The target was a MoaB/Mog domain-containing protein from Pleosporineae.

Target sequence: MILLRRATLIRNSISRATIHHTSARRQDKVMASVLFMGIGGDDPSLQLTPNVSSQELNAAIDKGSQSLTDAGYKVTLFLPPMMDGIAALEKELQLNKHDLVLVGAGIRLLPNHTPYFEGIINTVLKYNPGQRFAFNASLESTLESVQRVLPL

Starting minibinder sequence: SAEKAEYKRKVRKYLRVMKRLKARGKMSPWALEVHRMLRERARDLLANDEETSAEEYKKAAEETELFIYIQMATDGGEGLMDD

Predicted structure:
């Protein structure tokens, strides 16, 4: 799981001592926070008979996550093992709040994952009753799906 | 058996879906290798149908289905399952 944020690097050229250069030192953390809940490529539920490359699936997931970061969202990529995913989600929600929970297509499209999907929704609503969600149709449409629900 | 016939039908359906997946040209090199292996196994089972068990067809159908859904979740699935 990788959460990489570089907004401060992009914005921090304030040391210019120009008197009229008063760029805000306000909290740059006023960014829409997205919890990208998905299933990682190494998850046992996605393993096929040998030679499935989890590395390439994880790269596709990272690309979807990066598209959100590039658009200005603060993304937490959250790929717990499915067997422990509800417990891990509870711990995450006890520690952090998110403006949007994105439930990945891999959780929703496979029919035998429906109980997991239900568990995720009910767990999120237990901790944040007013929680906003997004659902991508595929990794390719991830940015569109988030922008539709939580435009910047 | 009825179970064997059902999974055999699924294997044949998924071979058609696999052909459409390949034609889309979106798969990574590793996905293409898995695609090739799944297709070869399915074709081998069908070619040796009298010796193929219901369990072998079931395993082939389930693993191919999982692969298809992974590709759909990655690149989209419009039209792939149409038949």
């Amino acid at each position: 799981m990788i959460l990489l944020r570089r907004a401060t690097l992009i914005r921090n050229s304030i040391s210019r001592a120009t008197i009229h250069h008063t760029s805000a030192r306000r909290q740059d953390k006023v960014m829409a926070s997205v919890l990208f809940m998905g299933i990682g490529g190494d998850d046992p539920s996605l393993q096929l008979t040998p030679n499935v490359s989890s590395q390439e699936l994880n790269a596709a997931i990272d690309k979807g996550s990066q598209s959100l970061t590039d658009a200005g969202y603060k993304v937490t990529l959250f790929l717990p093992p499915m067997m422990d995913g509800i417990a891990a989600l509870e711990k995450e929600l006890q520690l952090n709040k998110h403006d949007l929970v994105l439930v990945g297509a891999g959780i929703r499209l496979l029919p035998n994952h429906t109980p997991y999907f239900e568990g995720i929704i009910n767990t999120v609503l237990k901790y944040n009753p007013g929680q906003r969600f997004a659902f991508n149709a595929s990794l390719e449409s991830t940015l569109e799906s988030v922008q539709r629900v939580l435009p910047l | 058996s009825a179970e064997k016939a059902e999974y055999k039908r699924k294997v044949r359906k998924y071979l058609r879906v696999m052909k459409r997946l390949k034609a889309r040209g979106k798969m990574s090199p590793w996905a293409l290798e898995v695609h090739r292996m799944l297709r070869e196994r399915a074709r081998d089972l069908l070619a040796n149908d009298e010796e193929t068990s219901a369990e072998e067809y079931k395993k082939a159908a389930e693993e191919t289905e999982l692969f298809i859904y992974i590709q759909m979740a990655t690149d989209g699935g419009e039209g792939l399952m149409d038949d």

All structures and all gains or losses in binding were computed predictions, and none was checked by experiment.

The mutation Phe67His, in helix 3 of the binder, gave a predicted loss in binding relative to the starting design, which remained the parent. Phe67 had rested against target Leu48, whereas the histidine variant could not be placed on the target with confidence. Histidine keeps a flat ring but is smaller and more polar, which probably made it a poorer partner for leucine.

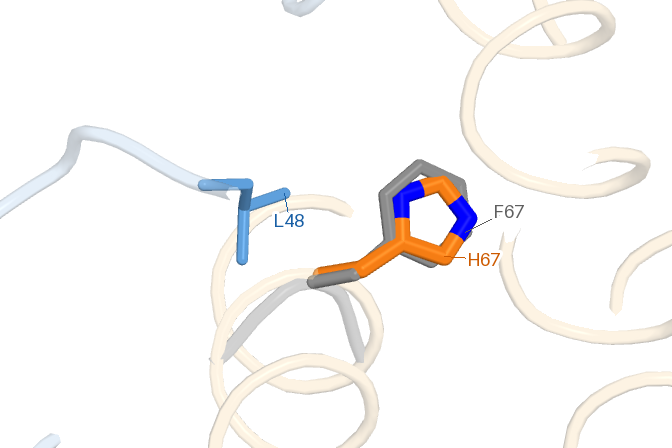
Phe67His laid onto the parent's pose near target Leu48, with the old side chain in gray, the new one in orange and the target in blue. Here and below, any dashes link polar atoms that lie close in one sampled model; the text goes by what most predictions agree on, which may be fewer bonds.

Tyr69Phe, in the same helix, led to a predicted loss. The parent's tyrosine lay against target Leu109, Leu110 and Pro111, and the variant had no reliable bound model. The mutation removed only a hydroxyl group, for which no hydrogen bond to the target had been identified, so the contacts did not explain the result.

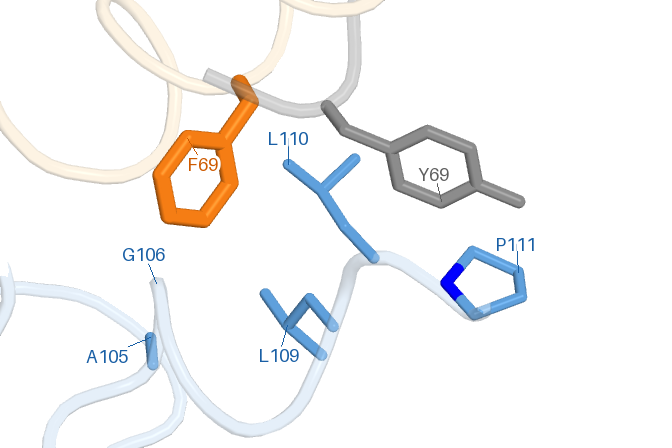
Tyr69Phe with target Ala105, Gly106, Leu109, Leu110 and Pro111.

For Phe67Ser, the outcome was a predicted loss. A short polar side chain replaced the ring that had met target Leu48, and the binding mode became uncertain. Together with the histidine variant, this suggested that position 67 needed a substantial nonpolar surface.

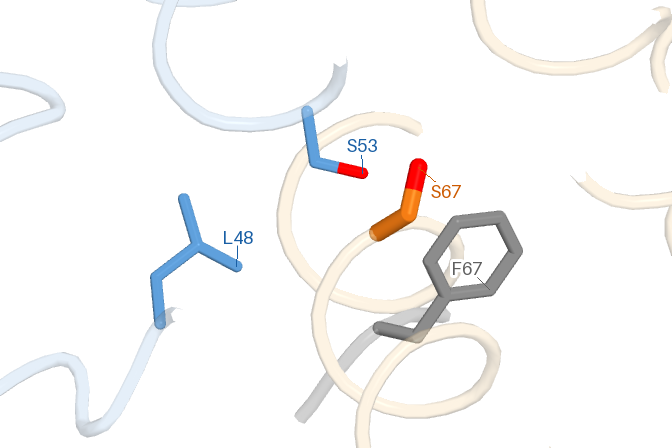
Phe67Ser beside target Leu48 and Ser53.

Glu63Ile, also in helix 3, produced a predicted loss. Glu63 had contacted target Leu48 and Thr49 and formed a hydrogen bond to the latter. An isoleucine side chain cannot make that bond, which may have contributed, although the variant's complex was too uncertain to show what took its place.

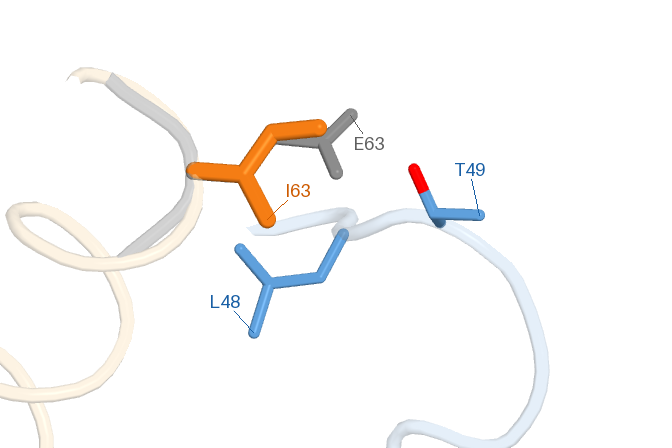
Glu63Ile overlaid on the parent's pose, with target Leu48 and Thr49.

A predicted loss also followed Glu63Ser. No dependable arrangement of the two chains emerged. Serine can form hydrogen bonds, but it is much shorter than glutamate and may have been unable to reach target Thr49 or cover Leu48.

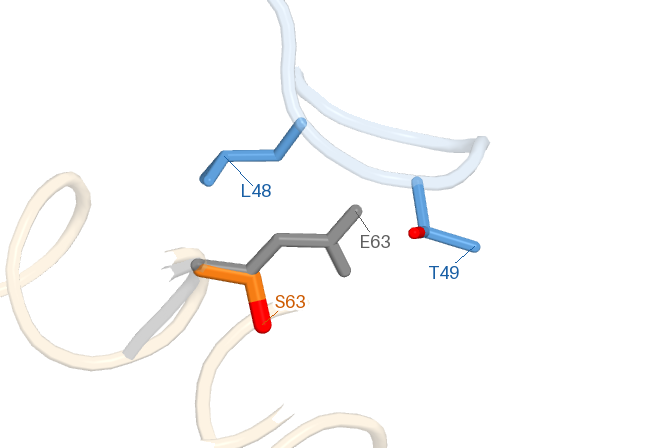
Glu63Ser placed on the parent's pose next to target Leu48 and Thr49.

The helix 3 variant Leu66Phe showed a predicted loss. Leu66 had nestled among target Leu46, Leu48 and Leu110, while the variant's position on the target was unresolved. Since both side chains are hydrophobic, the likely difficulty was fitting a larger, rigid ring into this leucine cluster.

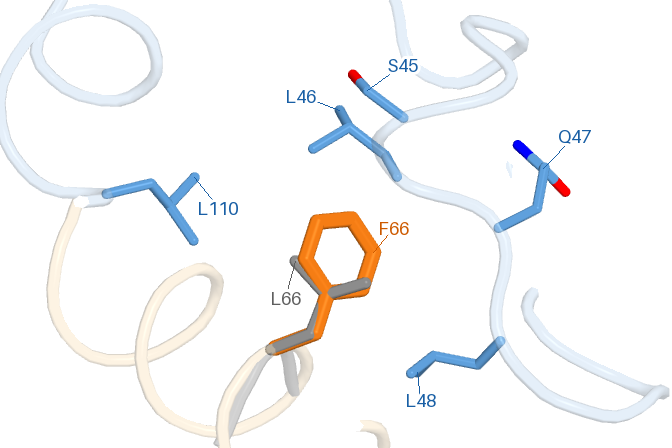
Leu66Phe laid onto the parent's pose among target Ser45, Leu46, Gln47, Leu48 and Leu110.

Glu63Arg resulted in a predicted loss. It reversed the charge and lengthened the side chain beside target Leu48 and Thr49, and no trustworthy complex was obtained. With nonpolar, small polar and positive replacements all disfavored, glutamate's combination of reach and hydrogen bond acceptance appeared to suit this parent.

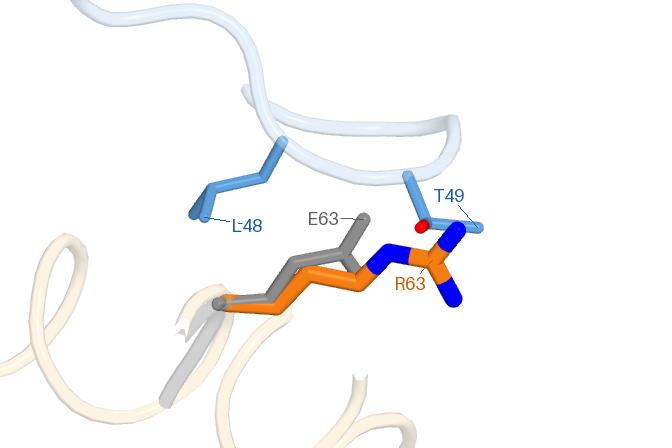
Glu63Arg superimposed on the parent's pose, with target Leu48 and Thr49.

In helix 2 of the binder, Trp30Thr brought a predicted loss, leaving the starting design as the parent. Trp30 had leaned on target Ser53 and Glu56, and the variant could not be positioned reliably. Threonine's short reach, or the poor fit of its beta-branched side chain in a helix, may have been responsible.

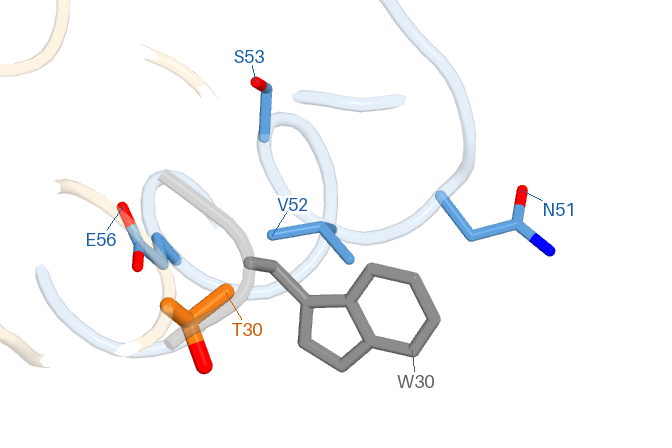
Trp30Thr near target Asn51, Val52, Ser53 and Glu56.

Ala73Ile, in helix 3, gave a large predicted gain and became the parent. Alanine had touched target Ala105 and formed a backbone-to-backbone hydrogen bond with Leu139. Isoleucine kept both interactions and added packing against target Gly106 and Leu139, probably filling nonpolar space that a methyl group had left empty. The gain came even though binder Glu63 lost its hydrogen bond to target Thr49.

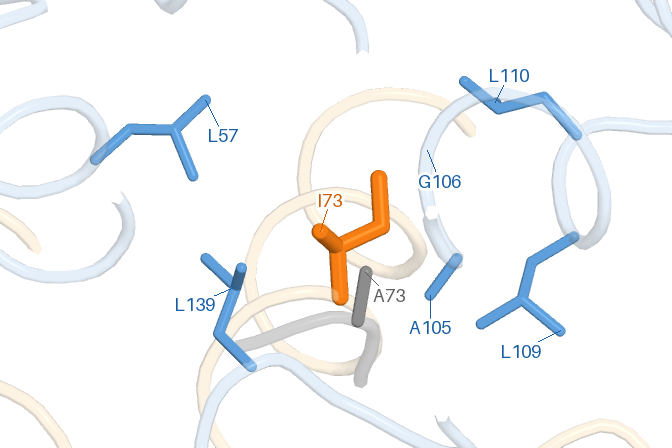
Ala73Ile surrounded by target Leu57, Ala105, Gly106, Leu109, Leu110 and Leu139.

Against this parent, Ile73Met showed a predicted loss, and isoleucine was retained. Methionine preserved the contacts with target Gly106 and Leu139, including the backbone bond, but exchanged Ala105 for Leu57. The hydrogen bond from binder Glu63 to target Thr49 returned without compensating. Compact, branched isoleucine may have fitted this space better than a longer, more flexible chain.

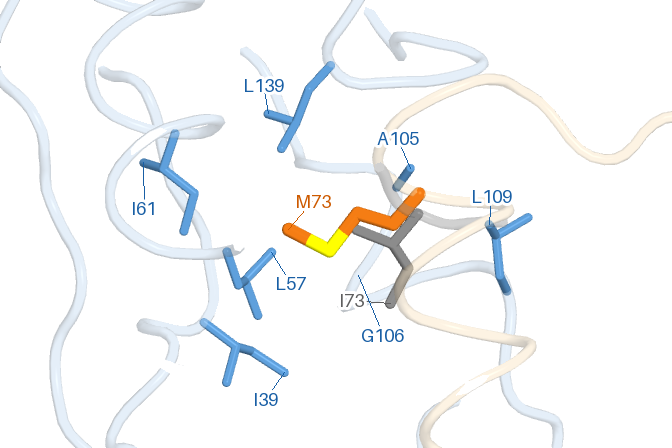
Ile73Met with target Ile39, Leu57, Ile61, Ala105, Gly106, Leu109 and Leu139.

At the next position in helix 3, Thr74Asn caused a large predicted loss. Thr74 had made a main-chain hydrogen bond with target Glu140, and the variant yielded no convincing bound structure. Asparagine could in principle make the same bond, so that contact alone did not account for the result.

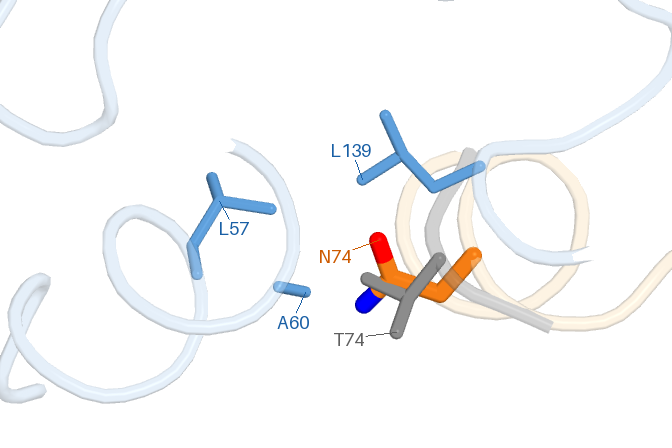
Thr74Asn beside target Leu57, Ala60 and Leu139.

Thr74Leu produced a predicted gain and was carried forward. Leucine maintained the backbone bond with target Glu140 and added contacts with Glu56 and Leu57. Binder Ile70 also reached target Leu57, while binder Trp30 lost contact with target Glu56, and binder Leu66 with target Leu46. Better hydrophobic coverage of Leu57 plausibly outweighed those losses.

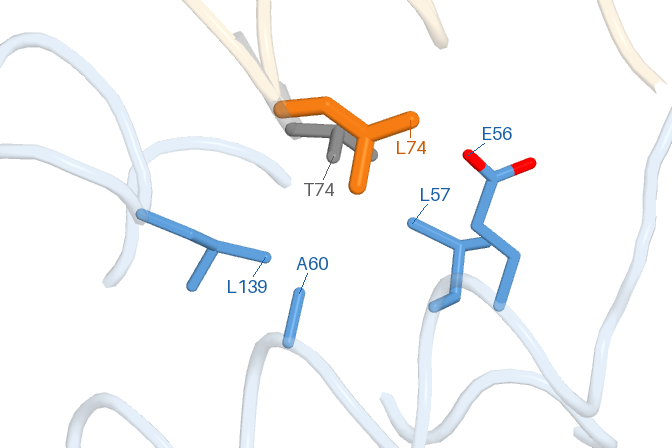
Thr74Leu with target Glu56, Leu57, Ala60 and Leu139.

With Trp30Lys there was a predicted gain, and this variant became the parent. Tryptophan had by then lain along target Pro50, Asn51, Val52 and Ser53, whereas lysine only grazed Val52 and Gln55. The reduced contact did not explain the gain. Lysine is longer than threonine and more at home on a helix surface, which might account for their different outcomes, but the two were tested in different parents.

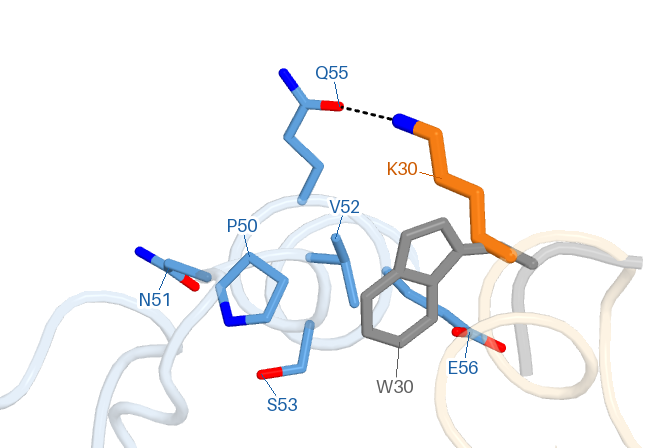
Trp30Lys alongside target Pro50, Asn51, Val52, Ser53, Gln55 and Glu56.

Leu74Asn led to a large predicted loss. The backbone bond with target Glu140 persisted, but the packing against Glu56 and Leu57 disappeared. Asparagine had now been disfavored in place of both threonine and leucine, suggesting that a polar amide was poorly suited to this site even when the main chain stayed engaged.

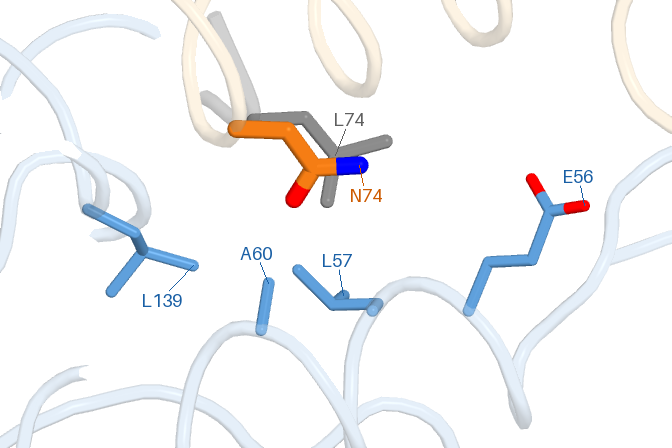
Leu74Asn near target Glu56, Leu57, Ala60 and Leu139.

Leu74Tyr likewise gave a large predicted loss, so leucine stayed. Tyrosine contacted target Val52, Leu57 and Ala60 and formed a hydrogen bond to the Leu57 backbone. However, it gave up the contact with target Glu56 and the backbone bond with Glu140. Elsewhere, binder Ser28 lost its hydrogen bond to target Glu56, and binder Phe67 met target Asn51. The bulky ring appeared to make room for itself by shifting the surrounding interface.

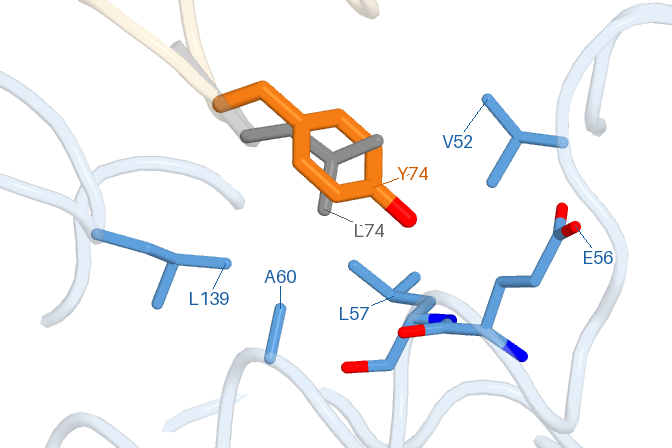
Leu74Tyr among target Val52, Glu56, Leu57, Ala60 and Leu139.

The helix 3 mutation Ile70Asn resulted in a large predicted loss. Isoleucine had contacted target Leu48, Ser53 and Leu57; asparagine kept only Leu48 and formed hydrogen bonds with Thr49, including its backbone. Binder Leu66 moved from target Leu48 to Gln47 and Thr49, and binder Lys30 met target Asn51. Binder Ser28 lost its bond to target Glu56, and binder Ile73 its contact with target Ala105. The new polar bonds apparently could not replace hydrophobic packing that had helped keep neighboring residues in register.

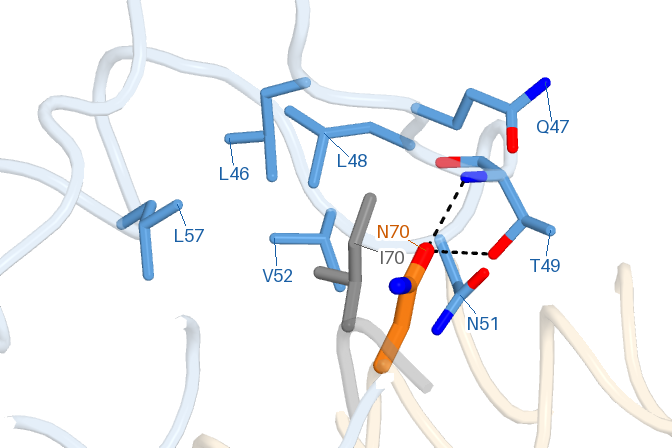
Ile70Asn with target Leu46, Gln47, Leu48, Thr49, Asn51, Val52 and Leu57.

Ala31Tyr, in helix 2, brought a predicted gain and was incorporated into the parent. Alanine had made no consistent contact with the target, whereas tyrosine reached its Leu48 and Glu56. Binder Val34 gained a contact with target Pro50, and binder Ile70 with target Leu46, although binder Leu74 no longer touched target Glu56. The ring probably bridged a gap between helix 2 and the target.

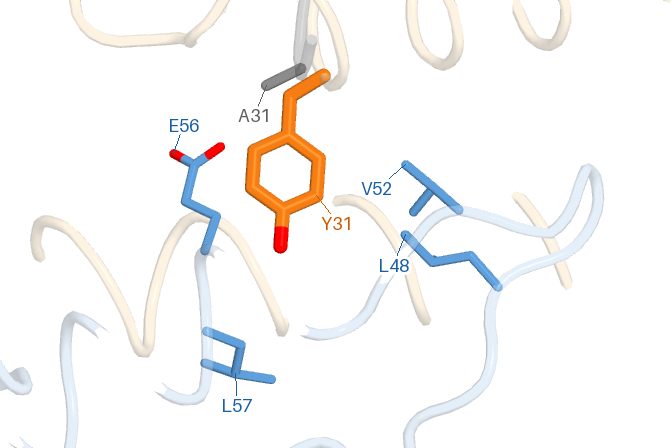
Ala31Tyr beside target Leu48, Val52, Glu56 and Leu57.

Phe67Leu showed a large predicted loss and was not kept. Phenylalanine had rested on target Leu48, but leucine merely brushed Val52. Binder Tyr31 also left target Leu48, binder Lys26 lost its salt bridge with target Glu140, and binder Ser28 lost its bond to target Glu56. That glutamate instead formed a salt bridge with binder Lys30 and a hydrogen bond with Tyr31, while binder Val34 met target Asn51. Considered with the histidine and serine variants, this suggested that position 67 depended on the phenyl ring's size and shape as well as its hydrophobicity.

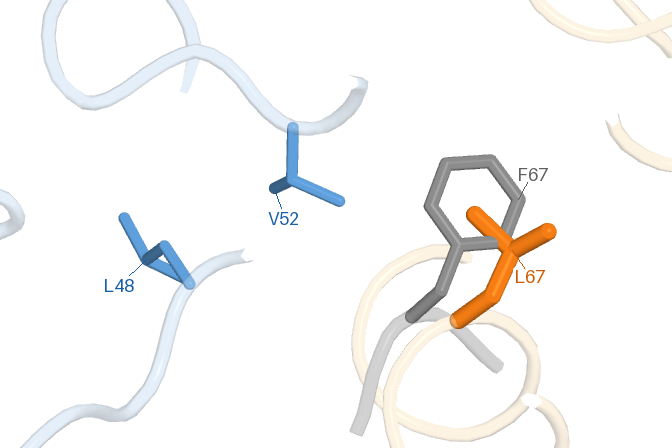
Phe67Leu with target Leu48 and Val52.

The best design overall combined Trp30Lys, Ala31Tyr, Ala73Ile and Thr74Leu. It showed a large predicted gain over the starting design, and its interface was modelled with confidence.

Final minibinder sequence: SAEKAEYKRKVRKYLRVMKRLKARGKMSPKYLEVHRMLRERARDLLANDEETSAEEYKKAAEETELFIYIQMILDGGEGLMDD

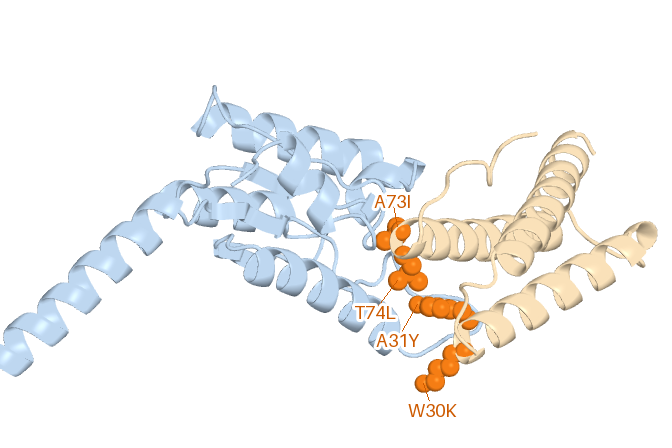
The whole final complex, with the target in pale blue, the binder in pale orange and the side chains that differ from the start as orange spheres.

For this target, the predictions favored a closely fitted, largely hydrophobic face on binder helix 3. Binder Leu66, Phe67 and Ile70 gathered around the target loop bearing Leu46 and Leu48, while binder Tyr69 covered target Leu109, Leu110 and Pro111. Position 73 was best served by branched isoleucine against target Ala105, Gly106 and Leu139, with a backbone bond to Leu139, and position 74 by medium-sized leucine against target Leu57. On helix 2, they favored a tyrosine at 31 that reached target Leu48 and Glu56, and lysine over tryptophan at 30.

Binder Val34, Met37 and Leu38 also met target Pro50, and binder Lys26 and Ser28 made polar links to target Glu140 and Glu56, respectively. These positions were not varied, nor was binder Asp75, which sat near the like charge of target Glu140, so their individual contributions remained unknown.

The predictions argued against small or medium polar side chains at 67, asparagine at 70 or 74, aromatic rings at 66 or 74, methionine at 73 and threonine at 30. They also favored keeping Glu63, and preserving Phe67 and Tyr69 even against conservative substitutions. New hydrogen bonds and salt bridges brought no predicted benefit in variants that disturbed the existing packing.